Our target is the biotin carboxyl carrier protein subunit of acetyl-CoA carboxylase from Bradyrhizobium.

Its sequence, whose residues we name without a prefix: MPDIRIVTEVAGRVCAIPVQVGGSVADGDDVAIVEAMKMEIPVPSPAAGTIKSLLVKLDDVVAEGQAIAIVAS

The starting antibody Fv, numbered sequentially along its heavy (H:) and light (L:) chains: VH: EVQLVESGGGLVKPGGSLRLSCAASGFTIGDYTLHWVRQTPEKRLEWVATIRAGDGDTYFPDSVKGRFTISRDNAKNSLYLQMNSLRAEDTAVYYCAREYLSDGPIRITYVDVWGQGTTVTVSS VL: DIVMTQTPLSLSVTPGQPASISCKSSQRPQKKKRFKKYNWYLQKPGQSPQLLIYYKTYRASGVPDRFSGSGSGTDFTLKISRVEAEDVGVYYCMQHTYSSITFGGGTKVEIK

Structure prediction before any mutation:
């Protein structure tokens, strides 16, 4: 099963990380939340899997398209 | 010890004004998002105001927007709710509440601490 | 606006028996996904609300493990595996977004 790179579609500040390394996610589950323009925008997993790694921390500033996490499916 | 203590409730006539206070201890009020939530006589819980940590942006439901304002005074470590143009349906116990960032395995905020409440009665 | 529908309105439970409370969030037709947080609170008689469960499943500090939360999508459940006398009160579910909070209507739990 190939690993999945979870990327943010928006630039902003990471304001929540509702997962942990080794934890499970379902398709559509939020992996990180990016605050931009007074909104909290989820970065979802496109598939079920296990969080292999987190590439960001709370309060990191991220760019559009930046990888947030690796999910092993 | 983290505490929130509301005061300023009372009896007021329709169309009147009242200012509620919430004194915080055990934490610095400006570092946290804070809310006012009221409980009606029918025991429904209704959110009425938010002031966000940091930038201090405020949010209100349509039912009170334009009539209520929320503010904080960091020097006094206190939160305020200014209520104008009061109506009978504003009768409730008013709580202030703190939003806290989890220490646990995930990083999200949640409302963790509520005050004891102060009673506002709007009646002819 | 979001409506949180909580069932049942009341429960009368024999001590030691399980209890289950359901909460459903209304869905609006919209294209953008927003971050939504779901919590459970207990208001014991004469007290202010206290947090039991945050983010659907995580117990707040000091909350006994007989309380558990679950849910997916817009449907959430609070379970008490064995109800005790100290568990009486009104239970509320809550949805929290960046700019709003909505509560369910409450479920009164009492011992029979």
């Amino acid at each position: 099963m190939p690993d999945i790179r979870i990327v943010t579609e928006v630039a902003g500040r990471v304001c929540a990380i509702p997962v942990q390394v080794g934890g499970s996610v379902a398709d559509g589950d939020d992996v990180a939340i990016v605050e931009a323009m007074k909104m909290e925008i989820p970065v979802p997993s496109p598939a079920a899997g296990t969080i292999k790694s987190l590439l960001v921390k709370l309060d990191d500033v991220v760019a559009e398209g930046q990888a947030i996490a690796i999910v092993a499916s | 010890e983290v505490q929130l203590v509301e005061s300023g409730g009372g009896l007021v006539k329709p169309g009147g004004s009242l200012r509620l206070s919430c004194a915080a201890s055990g934490f610095t009020i400006g570092d946290y998002t804070l809310h006012w939530v009221r409980q009606t006589p029918e025991k429904r819980l209704e959110w009425v105001a938010t002031i966000r940590a940091g930038d201090g942006d405020t949010y209100f439901p349509d039912s009170v927007k334009g009539r209520f304002t929320i503010s904080r005074d960091n020097a006094k470590n206190s939160l305020y709710l200014q209520m104008n143009s009061l109506r009978a349906e504003d009768t409730a116990v008013y709580y202030c509440a703190r939003e806290y960032l989890s220490d646990g395995p995930i990083r999200i905020t949640y409302v963790d601490v509520w005050g004891q409440g102060t009673t506002v009665t709007v009646s002819s | 606006d979001i409506v949180m529908t909580q069932t049942p309105l009341s429960l009368s439970v024999t001590p030691g028996q399980p209890a289950s409370i359901s909460c459903k969030s209304s869905q609006r037709p919209q294209k953008k996904k927003r971050f939504k947080k779901y919590n459970w609170y207990l208001q014991k008689p004469g007290q202010s609300p206290q947090l039991l469960i945050y983010y659907k499943t995580y117990r707040a500090s000091g909350v006994p493990d007989r309380f558990s939360g679950s849910g997916s999508g817009t449907d959430f459940t609070l379970k008490i595996s064995r109800v005790e006398a100290e568990d009486v009160g009104v239970y509320y579910c809550m949805q929290h977004t960046y700019s709003s909070i909505t509560f369910g209507g409450g479920t009164k739990v009492e011992i029979k």

Every structure and binding effect here is computed, not measured.

The first design puts glycine in place of L:Tyr55 and serine in place of L:Tyr98, and it ranks far lower than the start, which remains our incumbent, the best so far. L:Tyr55 rests on the target's Pro18, while L:Tyr98 hydrogen-bonds to Glu35 and lies against Lys38 and Glu40. With both rings gone, the antibody cannot be placed reliably, and we cannot say which loss matters more.

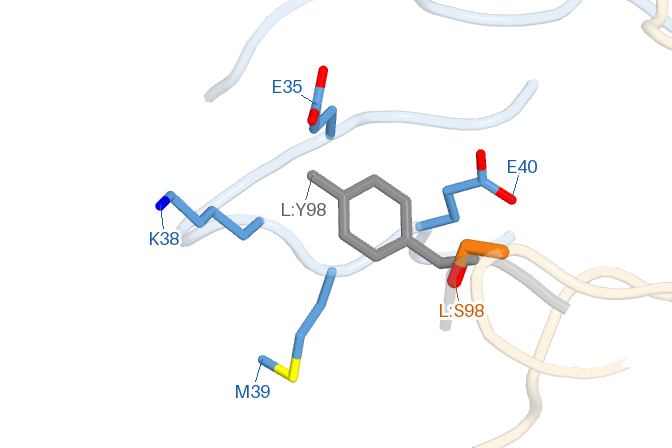
Serine in place of L:Tyr98 near Glu35, Lys38, Met39 and Glu40, with the old side chain gray, the new one orange and the target's residues blue. Each close-up shows one of several predicted models, with close polar atoms joined by dashes; the description keeps to bonds found in a majority of the models.

With glycine in place of H:Tyr59 and threonine in place of H:Ile106, the design scores below the incumbent. The isoleucine covers Pro18 and Val19, whereas threonine reaches only Pro18, and glycine gives up a faint touch on Lys38. Lost nonpolar contact may be the cost, despite some new contacts from the light chain.

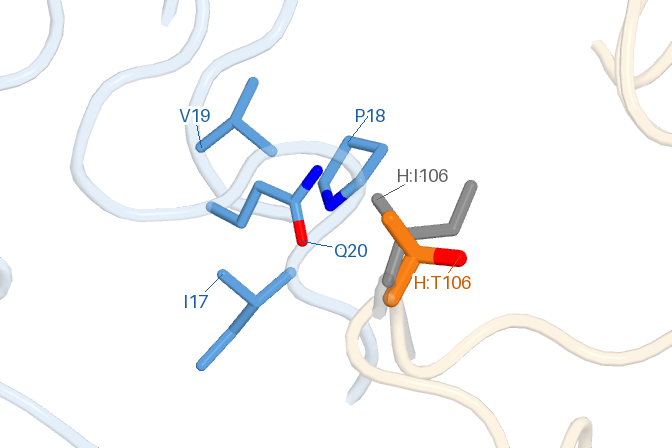
Threonine in place of H:Ile106, beside the target's Pro18 and Val19.

Arginine in place of L:Tyr55 is strongly disfavored by the calculation. No dependable binding arrangement emerges, so we can only infer that a flexible, charged side chain is a poor substitute for a ring against Pro18.

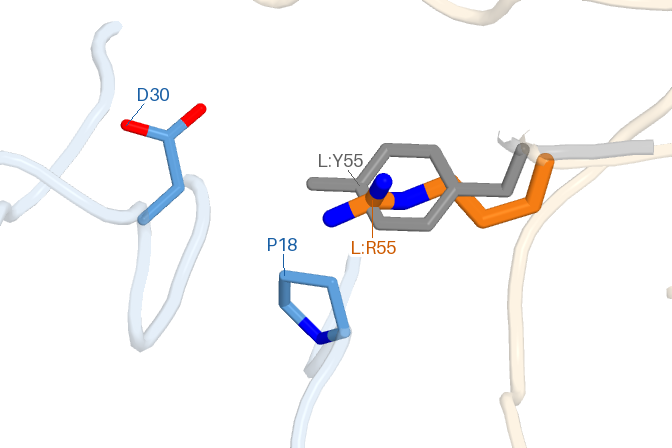
Arginine in place of L:Tyr55, with the target's Pro18 and Asp30.

Tyrosine in place of L:Arg34 ranks about level with the incumbent and is not kept. Arginine leans on Met39, while tyrosine only grazes Glu40 and Pro42. Next door, L:Phe35 gains a backbone hydrogen bond with Glu40, which may compensate.

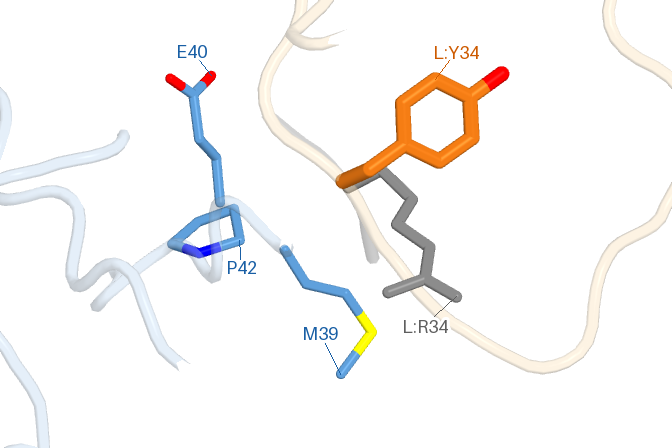
Tyrosine in place of L:Arg34, near the target's Met39, Glu40 and Pro42.

Asparagine in place of H:Arg52 is predicted to destabilize the complex. The arginine only brushes Glu40, and asparagine makes no lasting contact. So small a difference does not readily explain the result.

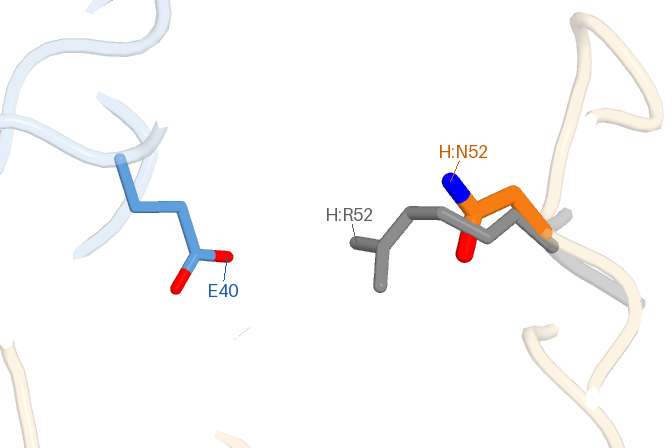
Asparagine in place of H:Arg52, with the target's Glu40.

Now take glutamine in place of H:Asp57 and aspartate in place of L:Lys33: this design scores far below the incumbent. The original residues form salt bridges, H:Asp57 with Lys38 and L:Lys33 with Asp30, and L:Lys33 also hydrogen-bonds to the backbone of Gly28. The variant's position on the target is uncertain, plausibly because both charge pairs are lost and an acid would now face Asp30.

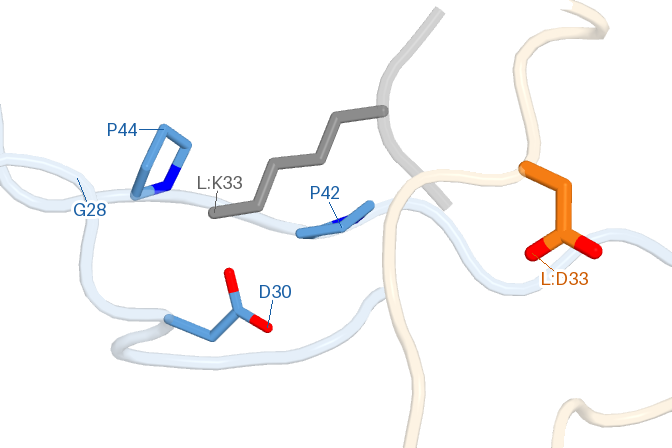
Aspartate in place of L:Lys33, laid onto the incumbent's pose near the target's Gly28, Asp30 and Pro42.

Threonine in place of L:Tyr55, with arginine in place of L:Tyr98, leaves the ranking essentially unchanged, and the incumbent stays. Threonine lets go of Pro18, but arginine forms a salt bridge with Glu35 and still meets Lys38 and Glu40. L:Phe35 also gains its backbone bond to Glu40. These gains may offset the missing ring.

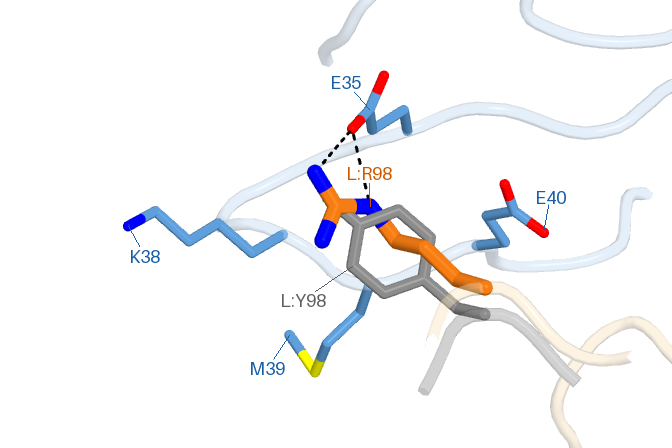
Arginine in place of L:Tyr98, among the target's Glu35, Lys38, Met39 and Glu40.

A design with threonine in place of H:Asp57 and phenylalanine in place of L:Tyr55 ranks lower. The Lys38 salt bridge and the ring's contact with Pro18 both disappear, and the antibody sits differently on the target. We cannot assign that shift to either substitution alone.

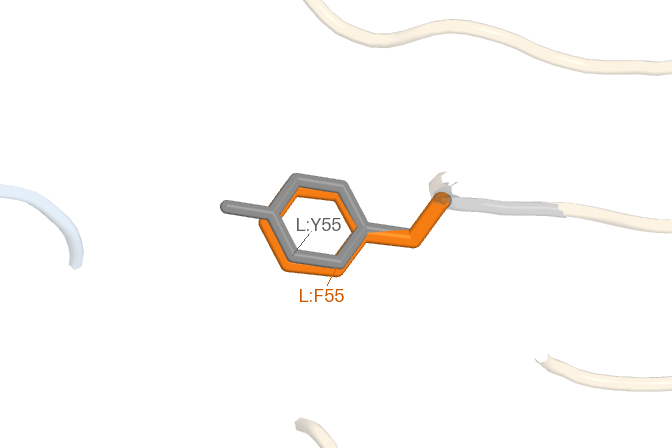
Phenylalanine in place of L:Tyr55, with the old binder laid onto the new pose and no target residue close enough to draw.

Leucine in place of H:Arg107 is predicted to stabilize the complex greatly, and this design becomes the incumbent. Both residues make a backbone hydrogen bond with Ile17 and nestle against Ile17 and Leu58. Those partners are hydrophobic, so leucine probably fits without the cost of holding a charge against them. The backbone bond between L:Phe35 and Glu40 appears here too.

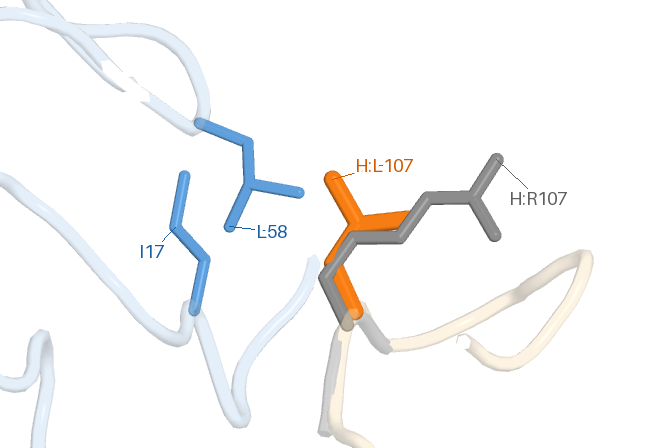
Leucine in place of H:Arg107, beside the target's Ile17 and Leu58.

On that background, lysine in place of L:Arg34 scores about the same and is not carried forward. The charge is preserved, but contact with Met39 gives way to a glancing touch on Pro42, and L:Phe35 loses its backbone bond. Position L:34 appears fairly tolerant.

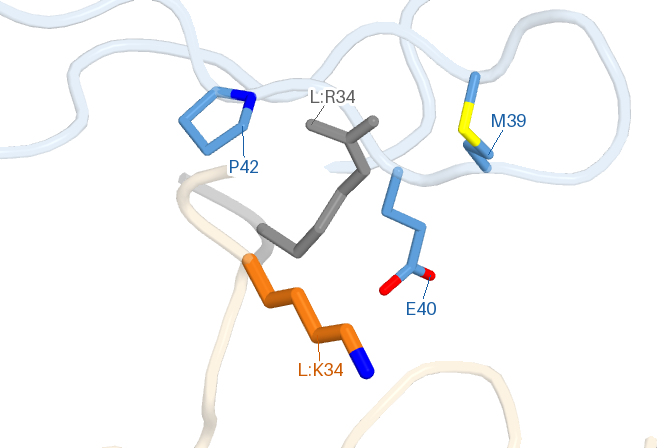
Lysine in place of L:Arg34, near the target's Met39, Glu40 and Pro42.

Tyrosine in place of L:Phe35, together with leucine in place of L:Tyr98, is heavily disfavored by the calculation. The new tyrosine still meets Ala16, Ile33 and Glu40 but lacks the backbone bond. Leucine touches Met39 and Glu40, giving up Glu35 and Lys38. Either substitution could be responsible, and new contacts elsewhere, including a salt bridge from H:Arg52 to Glu35, do not make up the difference.

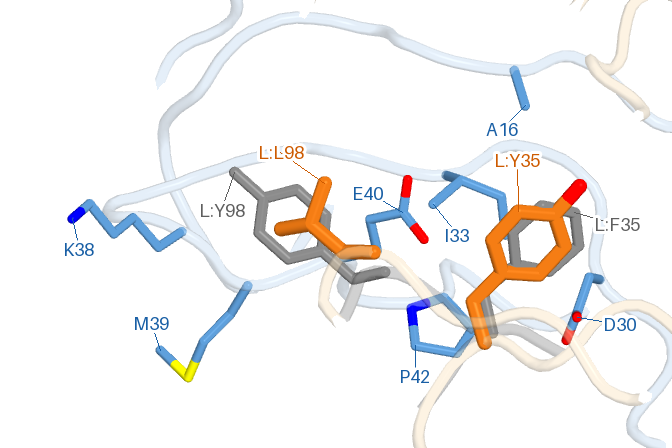
Tyrosine in place of L:Phe35 and leucine in place of L:Tyr98, with target residues including Ala16, Ile33, Lys38 and Glu40.

With aspartate in place of H:Pro105, the design ranks lower. Both residues sit against Gln20, so the contacts offer no explanation. Perhaps proline's rigidity helps shape this heavy-chain loop.

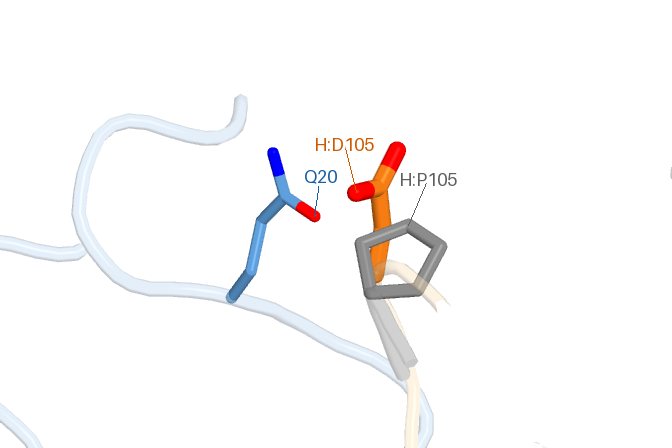
Aspartate in place of H:Pro105, beside the target's Gln20.

Histidine in place of H:Arg52 is neither favored nor disfavored, so arginine stays. Histidine loses the light touch on Glu40, just as asparagine does, which suggests that this contact alone does not account for asparagine's penalty.

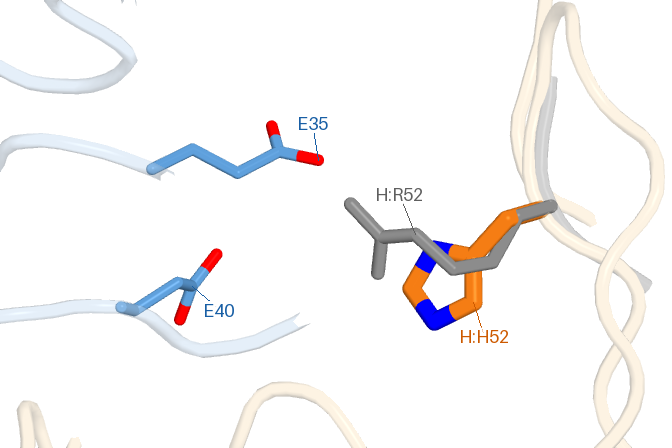
Histidine in place of H:Arg52, with the target's Glu35 and Glu40.

Phenylalanine in place of L:Tyr55, this time alone, scores below the incumbent. Either ring lies on Pro18. The tyrosine hydroxyl therefore seems to contribute something, though the contacts do not show what.

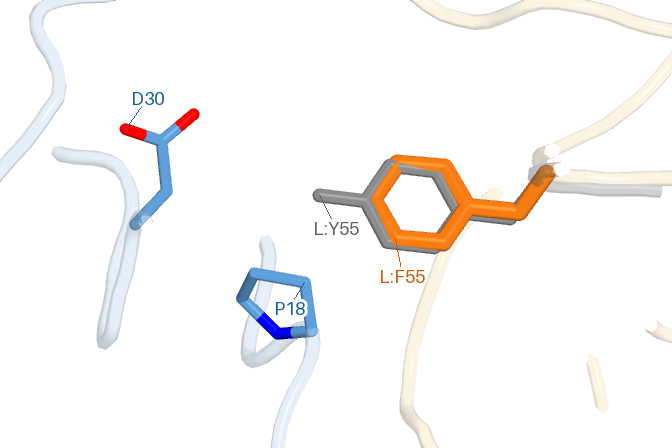
Phenylalanine in place of L:Tyr55, with the target's Pro18 and Asp30.

Combining glutamine in place of H:Tyr59 with methionine in place of H:Leu107 is predicted to destabilize the complex severely. Methionine keeps the backbone bond and the contact with Ile17 but loses Leu58. Glutamine drops the faint touch on Lys38, and L:Lys33 slips off Pro42. Branched leucine may suit the hydrophobic patch better, although both designs that replace H:Tyr59 rank lower, so that loss may matter too.

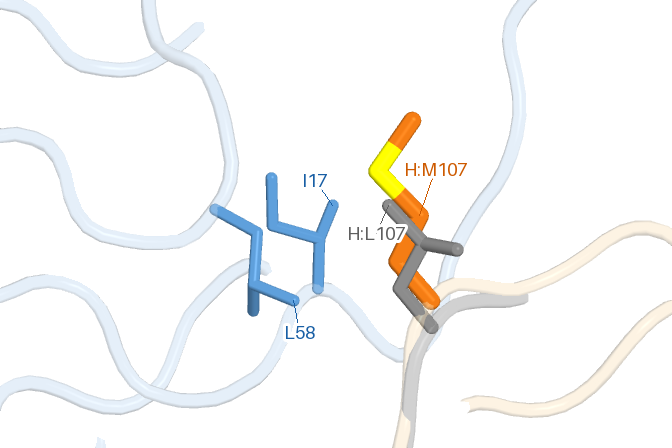
Methionine in place of H:Leu107, near the target's Ile17 and Leu58.

Isoleucine in place of L:Lys32 and valine in place of L:Arg34 together rank higher, and both pass into the incumbent. Where the lysine has no steady partner, isoleucine takes over Met39 from L:Arg34, while valine just skims Glu40 and Pro42. L:Tyr98 also reaches Met39, and H:Ile108 and L:Phe35 settle onto Pro18. Meanwhile L:Lys33 loses Gly28, Pro42 and its salt bridge with Asp30. The added nonpolar contact seems to outweigh those losses.

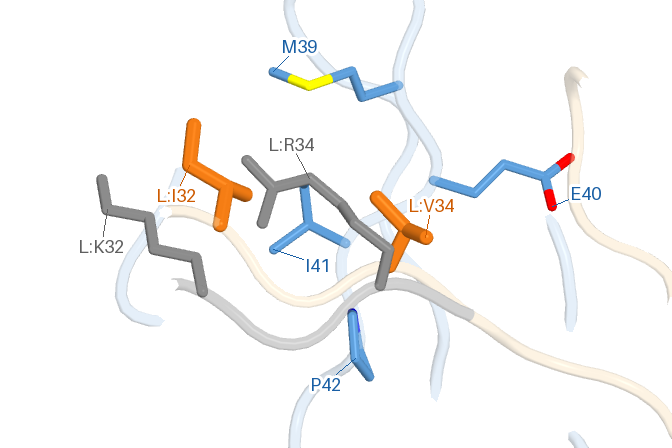
Isoleucine in place of L:Lys32 and valine in place of L:Arg34, along the target's Met39 to Pro42.

Asparagine in place of H:Arg52, now with glutamate in place of L:Val34, is disfavored by the calculation. Contacts at both positions are unchanged, though H:Ile108 leaves Pro18 and L:Tyr98 regains Glu35. Glutamate may be repelled by Glu40, but the asparagine ranks lower on its own in an earlier design and could be enough.

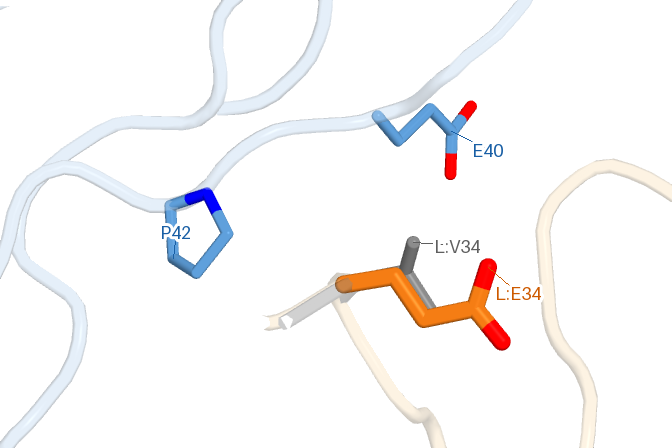
Glutamate in place of L:Val34, near the target's Glu40 and Pro42.

With asparagine in place of H:Tyr100 and phenylalanine in place of L:Tyr98, the design scores above the incumbent and replaces it. Neither residue at H:100 holds a steady contact with the target, and phenylalanine covers Lys38, Met39 and Glu40 just as tyrosine does. The hydroxyl may be dispensable because it has no bond to Glu35 in the outgoing incumbent, but the contacts neither explain the gain nor tell us which substitution supplies it.

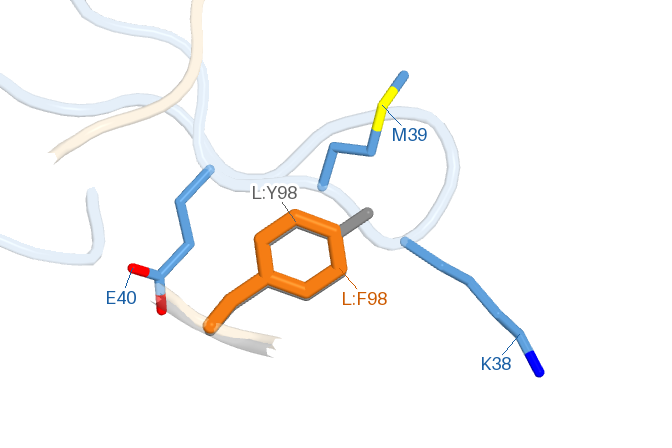
Phenylalanine in place of L:Tyr98, against the target's Lys38, Met39 and Glu40.

That design is the best of the series: VH: EVQLVESGGGLVKPGGSLRLSCAASGFTIGDYTLHWVRQTPEKRLEWVATIRAGDGDTYFPDSVKGRFTISRDNAKNSLYLQMNSLRAEDTAVYYCARENLSDGPILITYVDVWGQGTTVTVSS VL: DIVMTQTPLSLSVTPGQPASISCKSSQRPQKIKVFKKYNWYLQKPGQSPQLLIYYKTYRASGVPDRFSGSGSGTDFTLKISRVEAEDVGVYYCMQHTFSSITFGGGTKVEIK

It carries H:Asn100, H:Leu107, L:Ile32, L:Val34 and L:Phe98, ranks far higher than the start, and has a confidently predicted interface.

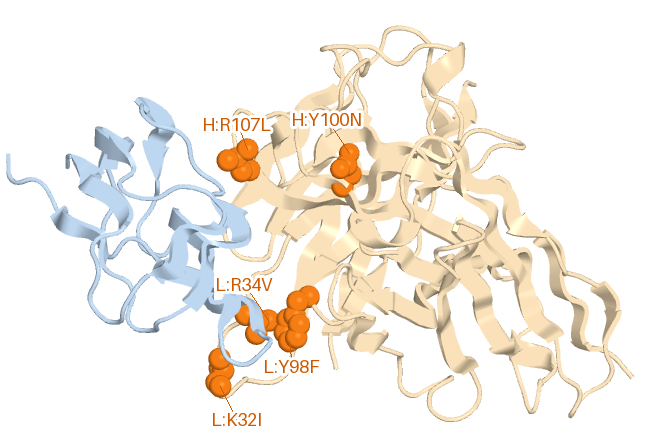
The whole final complex, with the target pale blue, the binder pale orange and the side chains that differ from the start as orange spheres.

So what does this target want? The predictions favor nonpolar side chains on two patches. Around Ile17, Pro18, Val19 and Leu58, the clearest preference is for leucine at H:107, with its backbone bonded to Ile17. H:Leu101, H:Ile106, H:Ile108 and L:Tyr55 complete that cover, with H:Pro105 beside Gln20. Around Met39 and Glu40, the favored combination is L:Ile32 with L:Val34, plus aromatic rings at L:35 and L:98, the former bonded through its backbone to Glu40. Charges sit where they have partners in the final model: H:Asp57 with Lys38, and H:Arg52 with Glu40.

The predictions argue against arginine at H:107 or L:55, phenylalanine at L:55, aspartate at H:105 and asparagine at H:52. From paired substitutions, and so less certainly, they also discourage replacing H:Asp57, H:Tyr59, H:Ile106 or L:Phe35, placing acids near Asp30 or Glu40, and cutting both L:55 and L:98 down to small residues.